Substitutions in a nanobody directed at a Telluria group cold-shock protein

The nanobody covers a surface of β-strands and adjoining loops on a cold-shock protein from the Telluria group. The strands expose tryptophan, isoleucine and methionine beside polar and charged side chains, while the loops present a lysine and an alanine-leucine-glycine stretch. All structures here, and every gain, loss or lack of change in binding, are computed rather than measured.

Target sequence: MITHTGTIHWFSRLKGIGQIRPDAGGYDVMADIGDFVETQPPGALADKLVAYQLDTSALGGRATQIHVVRRI

Starting nanobody: QVQLQESGGGLVQAGGSLRLSCAASGRGFEPLVMGWFRQAPGTEREFVAAIFFIGDIPYYADSVKGRFTISIDKAKNTVYLQMNSLKPEDTAVYYCAAYVRLPNGGSKQYWGQGTQVTVSS

Predicted complex (target, then binder):
């Protein structure tokens, strides 16, 4: 099991979906609000650092078990 | 339940073009991402291209970047794949897929039945 890290590139709270830019490179991967391990407080998710698992069976990849990590 | 219907496949000479369409139908769903996979005989299904409905944000596999263009008609829940500069190695069954929001707040990815694209050398 490989834990991936990245930064939320954009996220729509209205639609519950956005994209994570992987730290390792490549194209951004899908993030669904339902895949966050903890309910996120109101506010923008863009630019938050995340750790996640990658589901490669989804269209271009889907982040699952998404954890927001502390900023440095 | 969501049903996906592909169309536009066929036989074309190398260097030619085809345009695929995929319409999503059903009740009580909201498409979030639609796109295409392909599978040639004896190989695994591979990602081709997808587009987010919010913002019309496309993304592509490296093997098709610059040659294929994905677009949507949100009013019709329909995704299109314009395939230019086709090569024999593009020969495959092309499958539409849709990642949707369901009425219960969950999500699911649905698959079409496939449309054959054959590129002759």
């Amino acid at each position: 099991m490989i834990t991936h890290t990245g930064t939320i590139h954009w996220f729509s709270r209205l639609k519950g979906i956005g994209q994570i830019r992987p730290d390792a490179g490549g194209y951004d991967v899908m993030a669904d609000i339902g895949d966050f391990v903890e309910t996120q407080p109101p506010g923008a998710l863009a630019d938050k650092l995340v750790a996640y698992q990658l589901d490669t069976s989804a269209l271009g990849g889907r982040a699952t078990q998404i954890h927001v990590v502390r900023r440095i | 339940q969501v049903q996906l219907q592909e169309s536009g496949g066929g036989l074309v000479q190398a260097g030619g073009s085809l345009r695929l369409s995929c319409a999503a139908s059903g009740r009580g769903f909201e498409p979030l991402v639609m796109g295409w996979f392909r599978q040639a005989p004896g190989t695994e299904r591979e990602f081709v291209a997808a587009i987010f409905f919010i913002g019309d944000i496309p993304y592509y596999a490296d093997s098709v970047k610059g040659r294929f263009t994905i677009s949507i008609d949100k009013a019709k829940n329909t995704v299109y794949l314009q395939m230019n500069s086709l090569k024999p190695e593009d020969t495959a069954v092309y499958y539409c897929a849709a990642y949707v929001r369901l009425p219960n707040g969950g999500s699911k990815q649905y698959w079409g039945q496939g449309t054959q694209v054959t590129v002759s050398s």

Numbering runs sequentially along each chain and follows no antibody scheme. Each design is made from the current lead, initially the starting nanobody, and compared with it.

The first design combines Y99L and Q109N in the binder's CDR3, and predicted affinity falls sharply. Y99 lies against target I17, M30, D32 and R62 and hydrogen-bonds to D32, whereas leucine retains only M30. Q109 bonds to the backbone of target S57 and L59, but the shorter asparagine makes no lasting contact. Losing these polar interactions probably outweighs a new bond from binder S107 to target R62, although the cost cannot be divided between the substitutions.

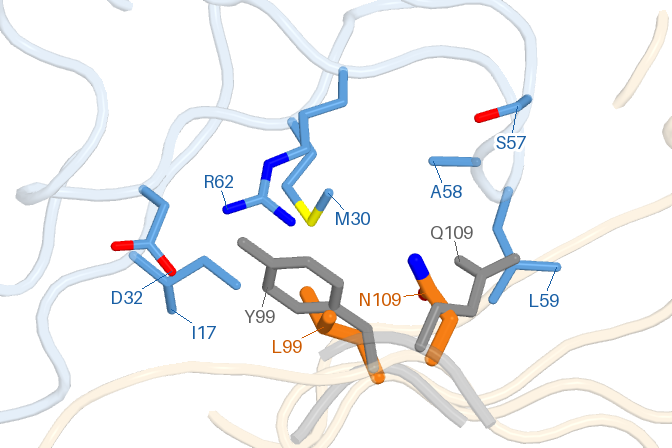
Y99L and Q109N near target M30, D32, S57 and L59, with old side chains in gray, new ones in orange and target residues in blue. Each close-up shows one of several predicted models, with close polar atoms joined by dashes; the text goes by what most predictions agree on, which may be fewer bonds.

L32T, in CDR1, is predicted to impair binding severely. Both leucine and threonine touch target I17, so the contacts alone do not explain the loss. A smaller, more polar side chain may cover this hydrophobic residue less well.

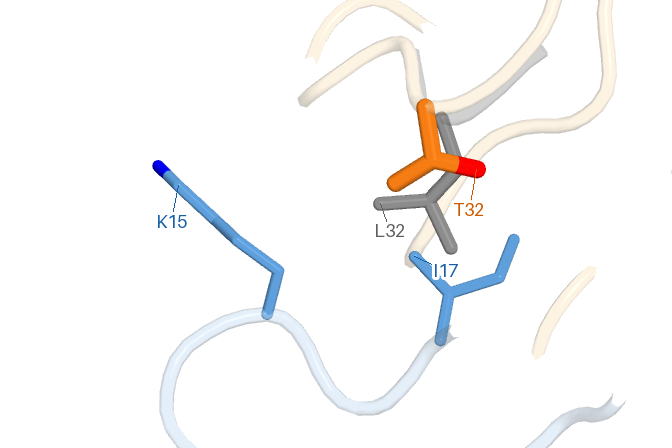
L32T beside target K15 and I17.

With G35T in CDR1 and S107T in CDR3, predicted affinity falls steeply. In the current lead, G35 only grazes target L59, and S107 sits at the fringe of target D32 and R62. The variant cannot be placed reliably on the target. Either position may lack room for a β-branched side chain.

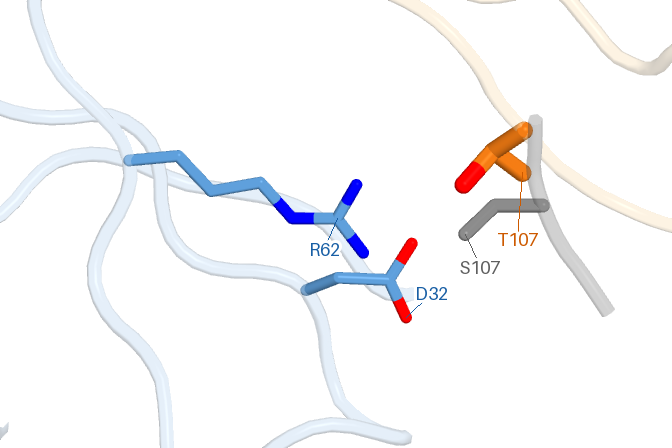
S107T with target D32 and R62.

The CDR2 substitution I57V leaves predicted affinity essentially unchanged. Isoleucine rests against target W10, while valine gives up that contact and merely brushes target Q19. Binder F52 and I54 also cover the tryptophan, which may make the contact dispensable. The starting nanobody remains the current lead.

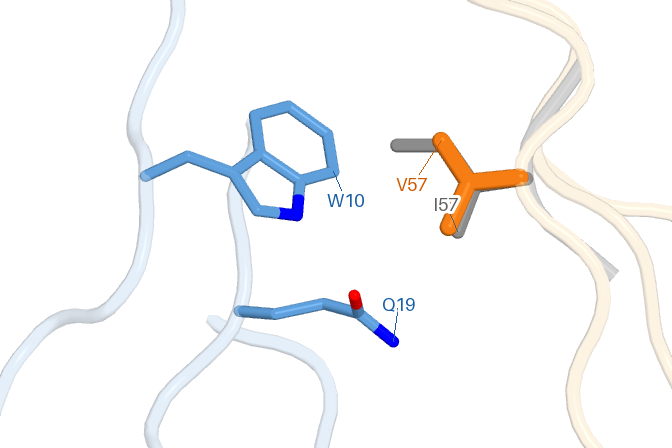
I57V beside target W10 and Q19.

Pairing Y99H with G106K in CDR3 is predicted to improve binding. Histidine loses the tyrosine's contact with target I17 but stays against M30, D32 and R62 and preserves the hydrogen bond to D32. Binder V33 now reaches target M30, and binder S107 bonds to target R62. Position 106 has no persistent contact as either glycine or lysine. A compact polar ring plausibly suits this partly charged patch, but neither substitution is tested alone. Both are carried forward in the new current lead.

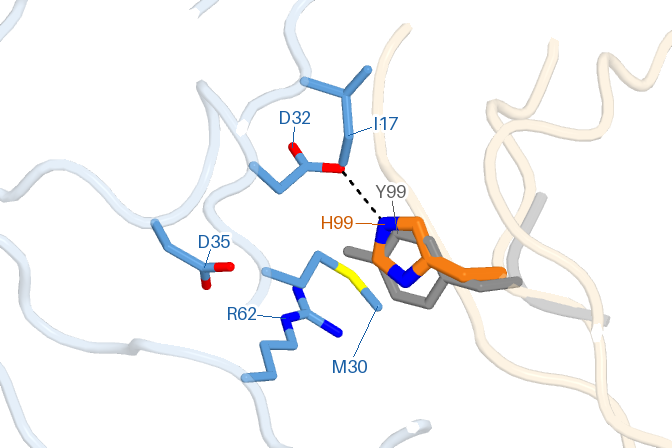
Y99H among target I17, M30, D32 and R62.

R101Y, in CDR3, brings a large fall in predicted affinity. The arginine hydrogen-bonds to the backbone of target K15 and G16 and forms a salt bridge with target D32. With tyrosine, no dependable binding arrangement emerges. A rigid, neutral ring is probably ill suited to a site of backbone carbonyls and a carboxylate.

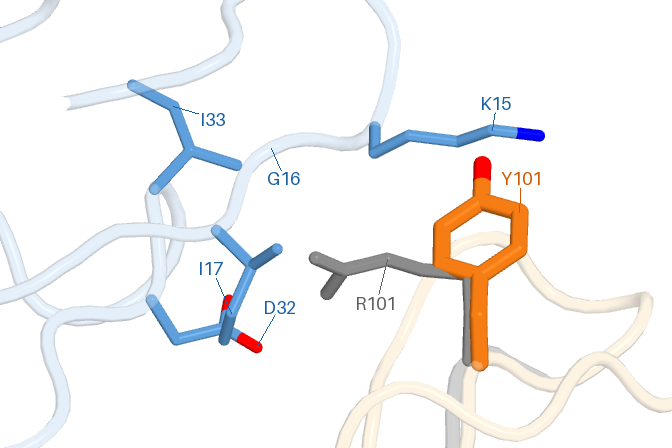
R101Y laid onto the earlier design's pose, with target K15, G16 and D32.

Predicted affinity falls greatly with I54R in CDR2. In the current lead, isoleucine touches target W10 and K15. Arginine keeps both and adds a hydrogen bond to target S12, so the contacts do not account for the result. Placing a positive charge near target K15, partly shielded from water, may cost more than the bond returns.

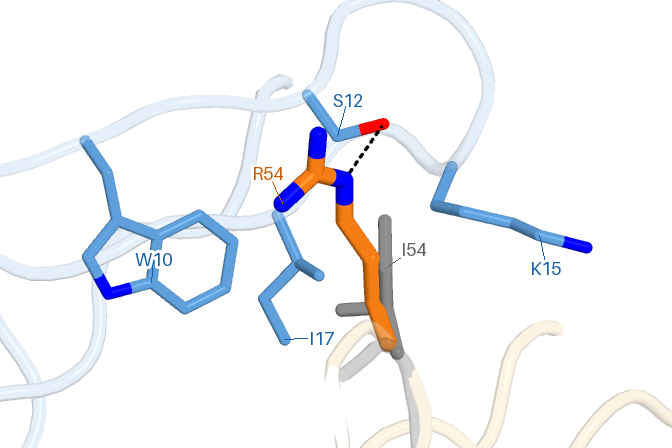
I54R near target W10, S12 and K15.

R101N is predicted to impair binding strongly. The arginine's links to target K15, G16 and D32 give way to a complex too uncertain to interpret. Asparagine can donate hydrogen bonds but is short and uncharged, which suggests that polarity alone is insufficient here.

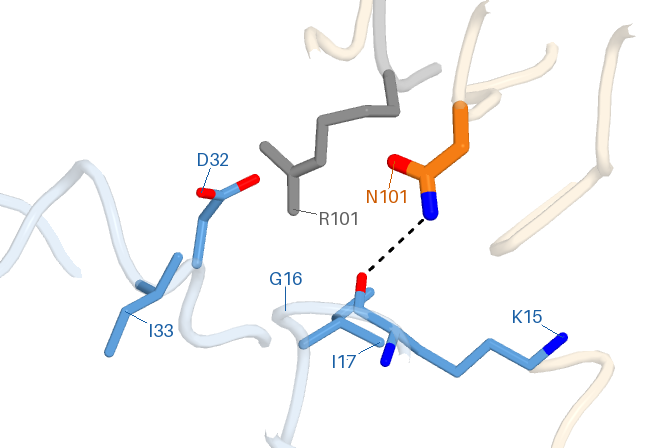
R101N with target K15, G16 and D32.

When the binder carries L32F, predicted affinity drops sharply. Leucine sits against target I17, while the phenylalanine variant has no well-defined placement. Together with L32T, this suggests a narrow preference for leucine's size and shape, which a larger hydrophobic group does not satisfy.

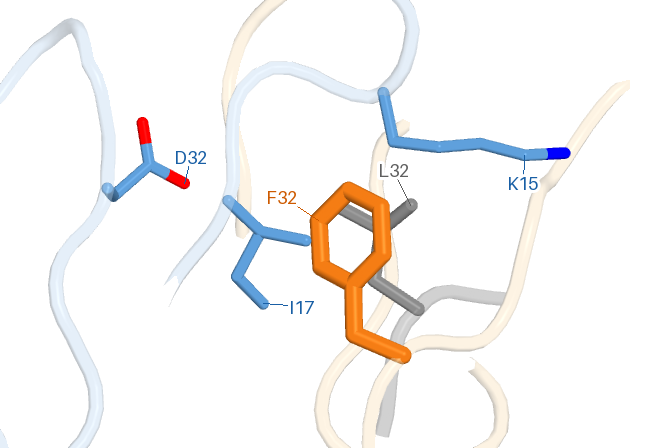
L32F near target K15, I17 and D32.

A design with A97M and S107G in CDR3 shows a steep fall in predicted affinity. Alanine contacts target L59, but methionine, despite its length, finds no stable partner. Glycine removes the serine hydroxyl and the hydrogen bonds to target D32 and R62 disappear. Binder V33 also loses target M30, and binder Y59 no longer presses against target L59. Disturbed packing and lost polar bonds could each contribute.

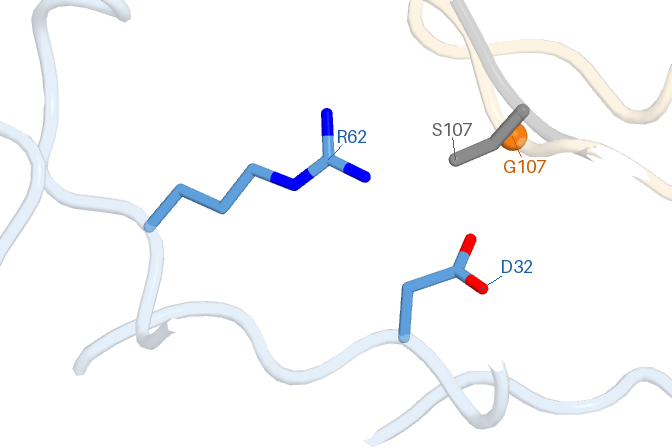
S107G beside target D32 and R62.

M34E, in CDR1, is predicted to impair binding. Methionine and glutamate both make only glancing contact with target L59, leaving the result unexplained at the interface. This position usually faces the core of a nanobody, where a charge could unsettle the support for CDR1.

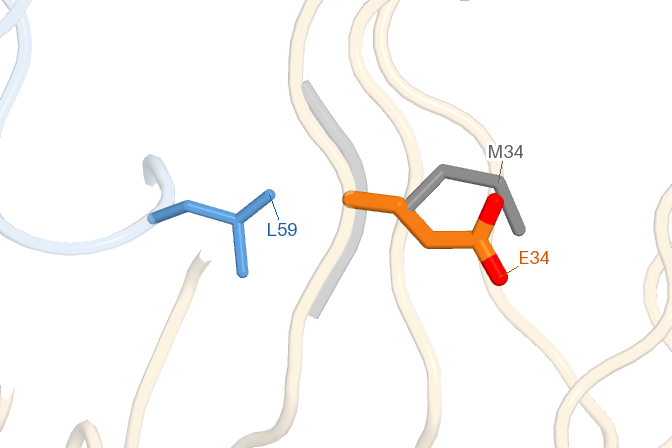
M34E with target L59.

Predicted affinity falls markedly with F52L in CDR2. Phenylalanine spans target W10, I17, Q19 and M30, whereas leucine reaches only W10 and Q19. Nearby, binder Y59 trades its hold on target L59 for contacts with target Q19 and Y27, and binder H99 loses its packing against target D32. The broad ring appears to bridge the strands in a way that leucine cannot.

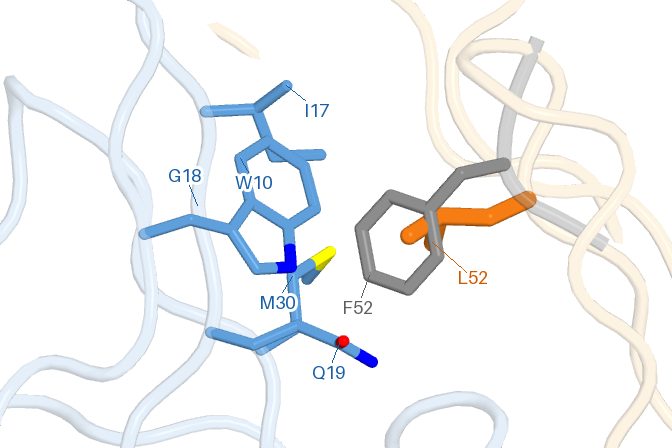
F52L among target W10, I17, Q19 and M30.

Together, E30Y in CDR1 and A97Y in CDR3 are predicted to impair binding severely. In the current lead, E30 forms a salt bridge with target K15 and A97 meets target L59; the variant yields no trustworthy complex. Either the lost charge or the added bulk could be responsible. Crowding at binder position 97 would agree with the A97M design, though that also contains another substitution.

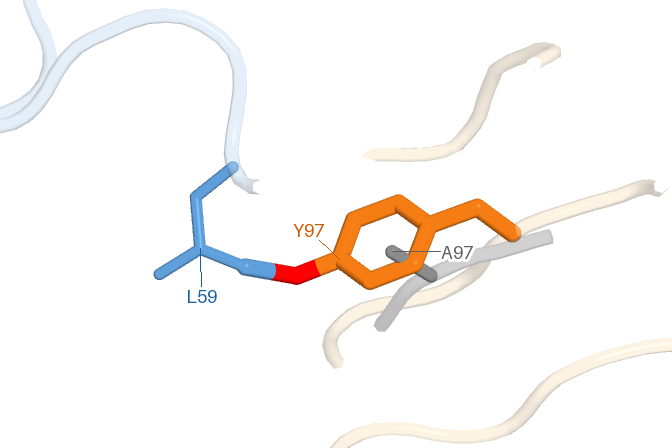
A97Y beside target L59.

With V33I in CDR1, predicted affinity falls. Isoleucine keeps the valine's contacts with target M30 and L59 and adds target I17, while binder Y59 gains target G60. These gains do not explain a loss. The extra carbon may strain a junction that valine already fills.

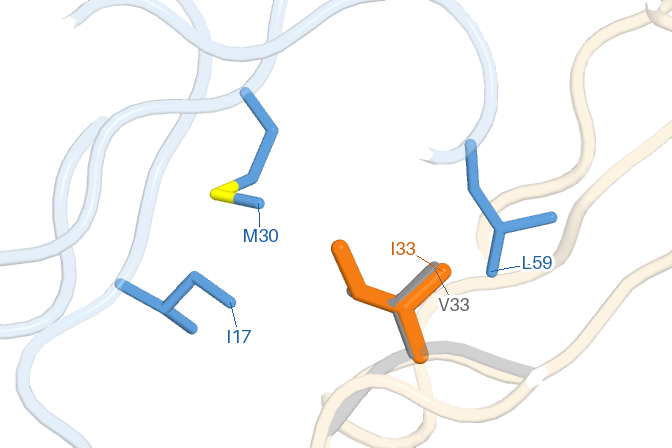
V33I among target I17, M30 and L59.

With R101K in CDR3, predicted affinity rises. Lysine keeps the hydrogen bond to the backbone of target K15, but not the bond to G16 or the salt bridge with D32. Elsewhere, binder R45 meets target A58, binder D62 meets target Y27, and binder Q109 gains a bond to target S57. In exchange, binder F52 loses target M30, binder Y59 its packing against target L59, and binder S107 its bond to target R62. Set beside tyrosine and asparagine, lysine suggests that a long, flexible, positive side chain matters more than the salt bridge itself, and the gain may come from the resettled interface. This design becomes the current lead.

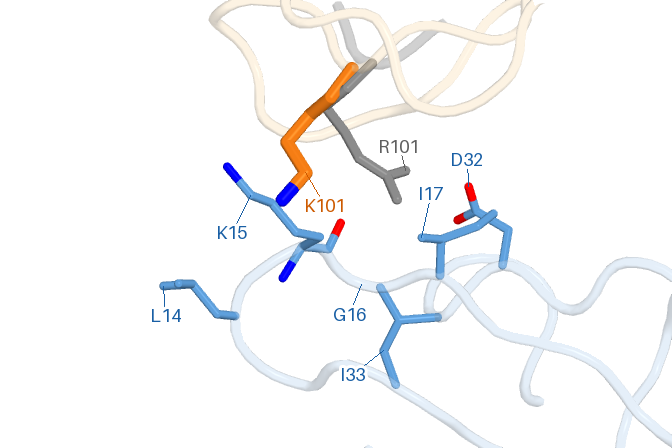
R101K near target L14, K15, G16 and D32.

Combining F52I in CDR2 with A98Y in CDR3 lowers predicted affinity greatly. F52 covers target W10, I17 and Q19 in the current lead, while A98 hardly reaches target L59. The variant's position on the target is unresolved. Removing the ring is a plausible cause given F52L, but the bulky tyrosine may also contribute.

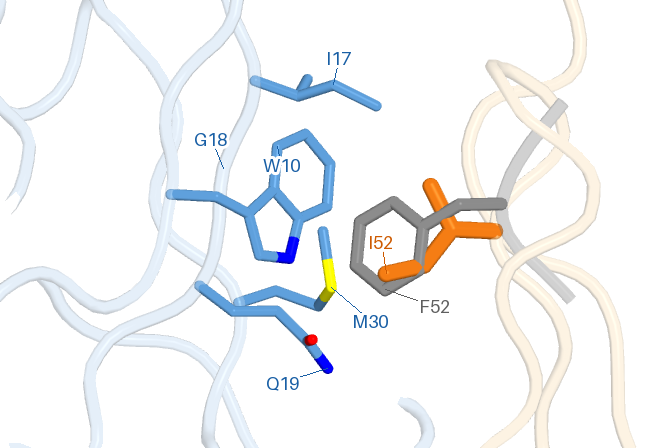
F52I with target W10, I17, Q19 and M30.

The CDR2 pair I57M and Y59F is predicted to impair binding strongly. Methionine retains the isoleucine's contact with target W10. Phenylalanine lies against target G60 but lacks the tyrosine hydroxyl, and the hydrogen bond to the backbone of target L59 is lost. Binder F37 and A50 gain target L59, while binder R45 and D62 lose target A58 and Y27, respectively. The earlier tolerance of I57V points toward the missing hydroxyl, without excluding an effect of methionine.

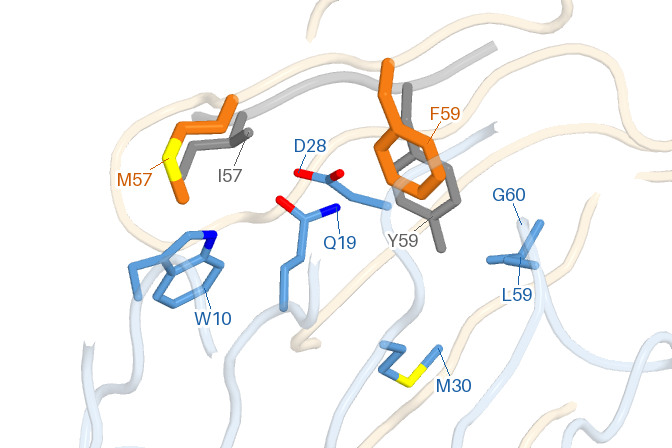
I57M and Y59F near target W10, Q19, L59 and G60.

Q109H, in CDR3, produces a large fall in predicted affinity. Glutamine hydrogen-bonds to target S57, whereas histidine instead leans against target A58 and L59. Binder F47 and Y59 gain some packing, but binder R45 loses target A58 and binder D62 loses target Y27. As the design containing Q109N also suggests, glutamine's reach and flexibility may be needed to bond to this edge of the site.

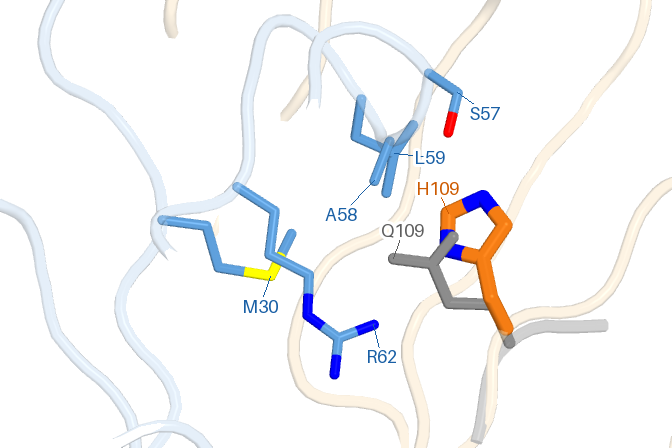
Q109H beside target S57, A58 and L59.

The best design overall carries Y99H, R101K and G106K. Its predicted affinity is higher than that of the starting nanobody, and its interface is modelled with confidence.

Final nanobody: QVQLQESGGGLVQAGGSLRLSCAASGRGFEPLVMGWFRQAPGTEREFVAAIFFIGDIPYYADSVKGRFTISIDKAKNTVYLQMNSLKPEDTAVYYCAAHVKLPNGKSKQYWGQGTQVTVSS

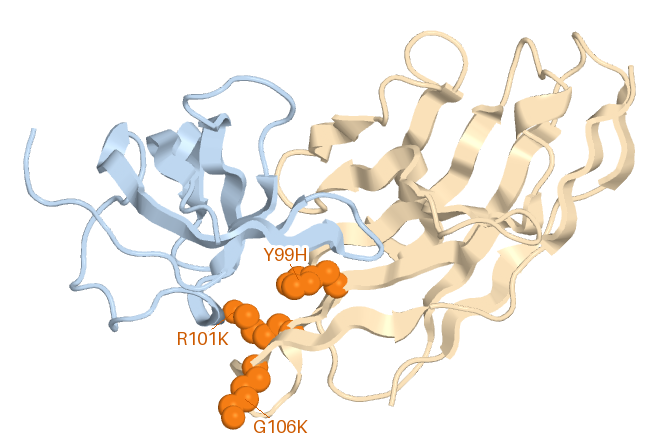
The whole final complex, with the target in pale blue, the binder in pale orange and side chains that differ from the start as orange spheres.

Against this target, the predictions favor a closely fitted hydrophobic center bordered by hydrogen bonds. On the strands, that means an aromatic ring at binder position 52 over target W10, I17 and Q19, leucine at 32 against target I17, and a nonpolar residue such as isoleucine at 54 beside target W10. Binder position 57 accepts isoleucine or valine. Around target L59, the preferred binder residues are the compact V33 and A97, the latter inferred only from paired substitutions, with framework F37, R45, F47 and W111 lining the same target loop.

At the polar border, the predictions favor a hydrogen-bonding ring at binder position 99 facing target D32, and a long positive side chain at 101, lysine ahead of arginine, reaching the backbone of target K15. They also favor keeping binder Q109 for target S57 and, less certainly, binder Y59, S107 and E30 for the target's L59 backbone, D32 and K15, respectively. They weigh against extra bulk at binder positions 32, 33 and 97, a small polar residue at 32, arginine at 54, glutamate at 34, and loss of the ring at 52 or the charge at 101. Added contacts alone are a poor guide, since I54R and V33I both gain them while predicted affinity falls.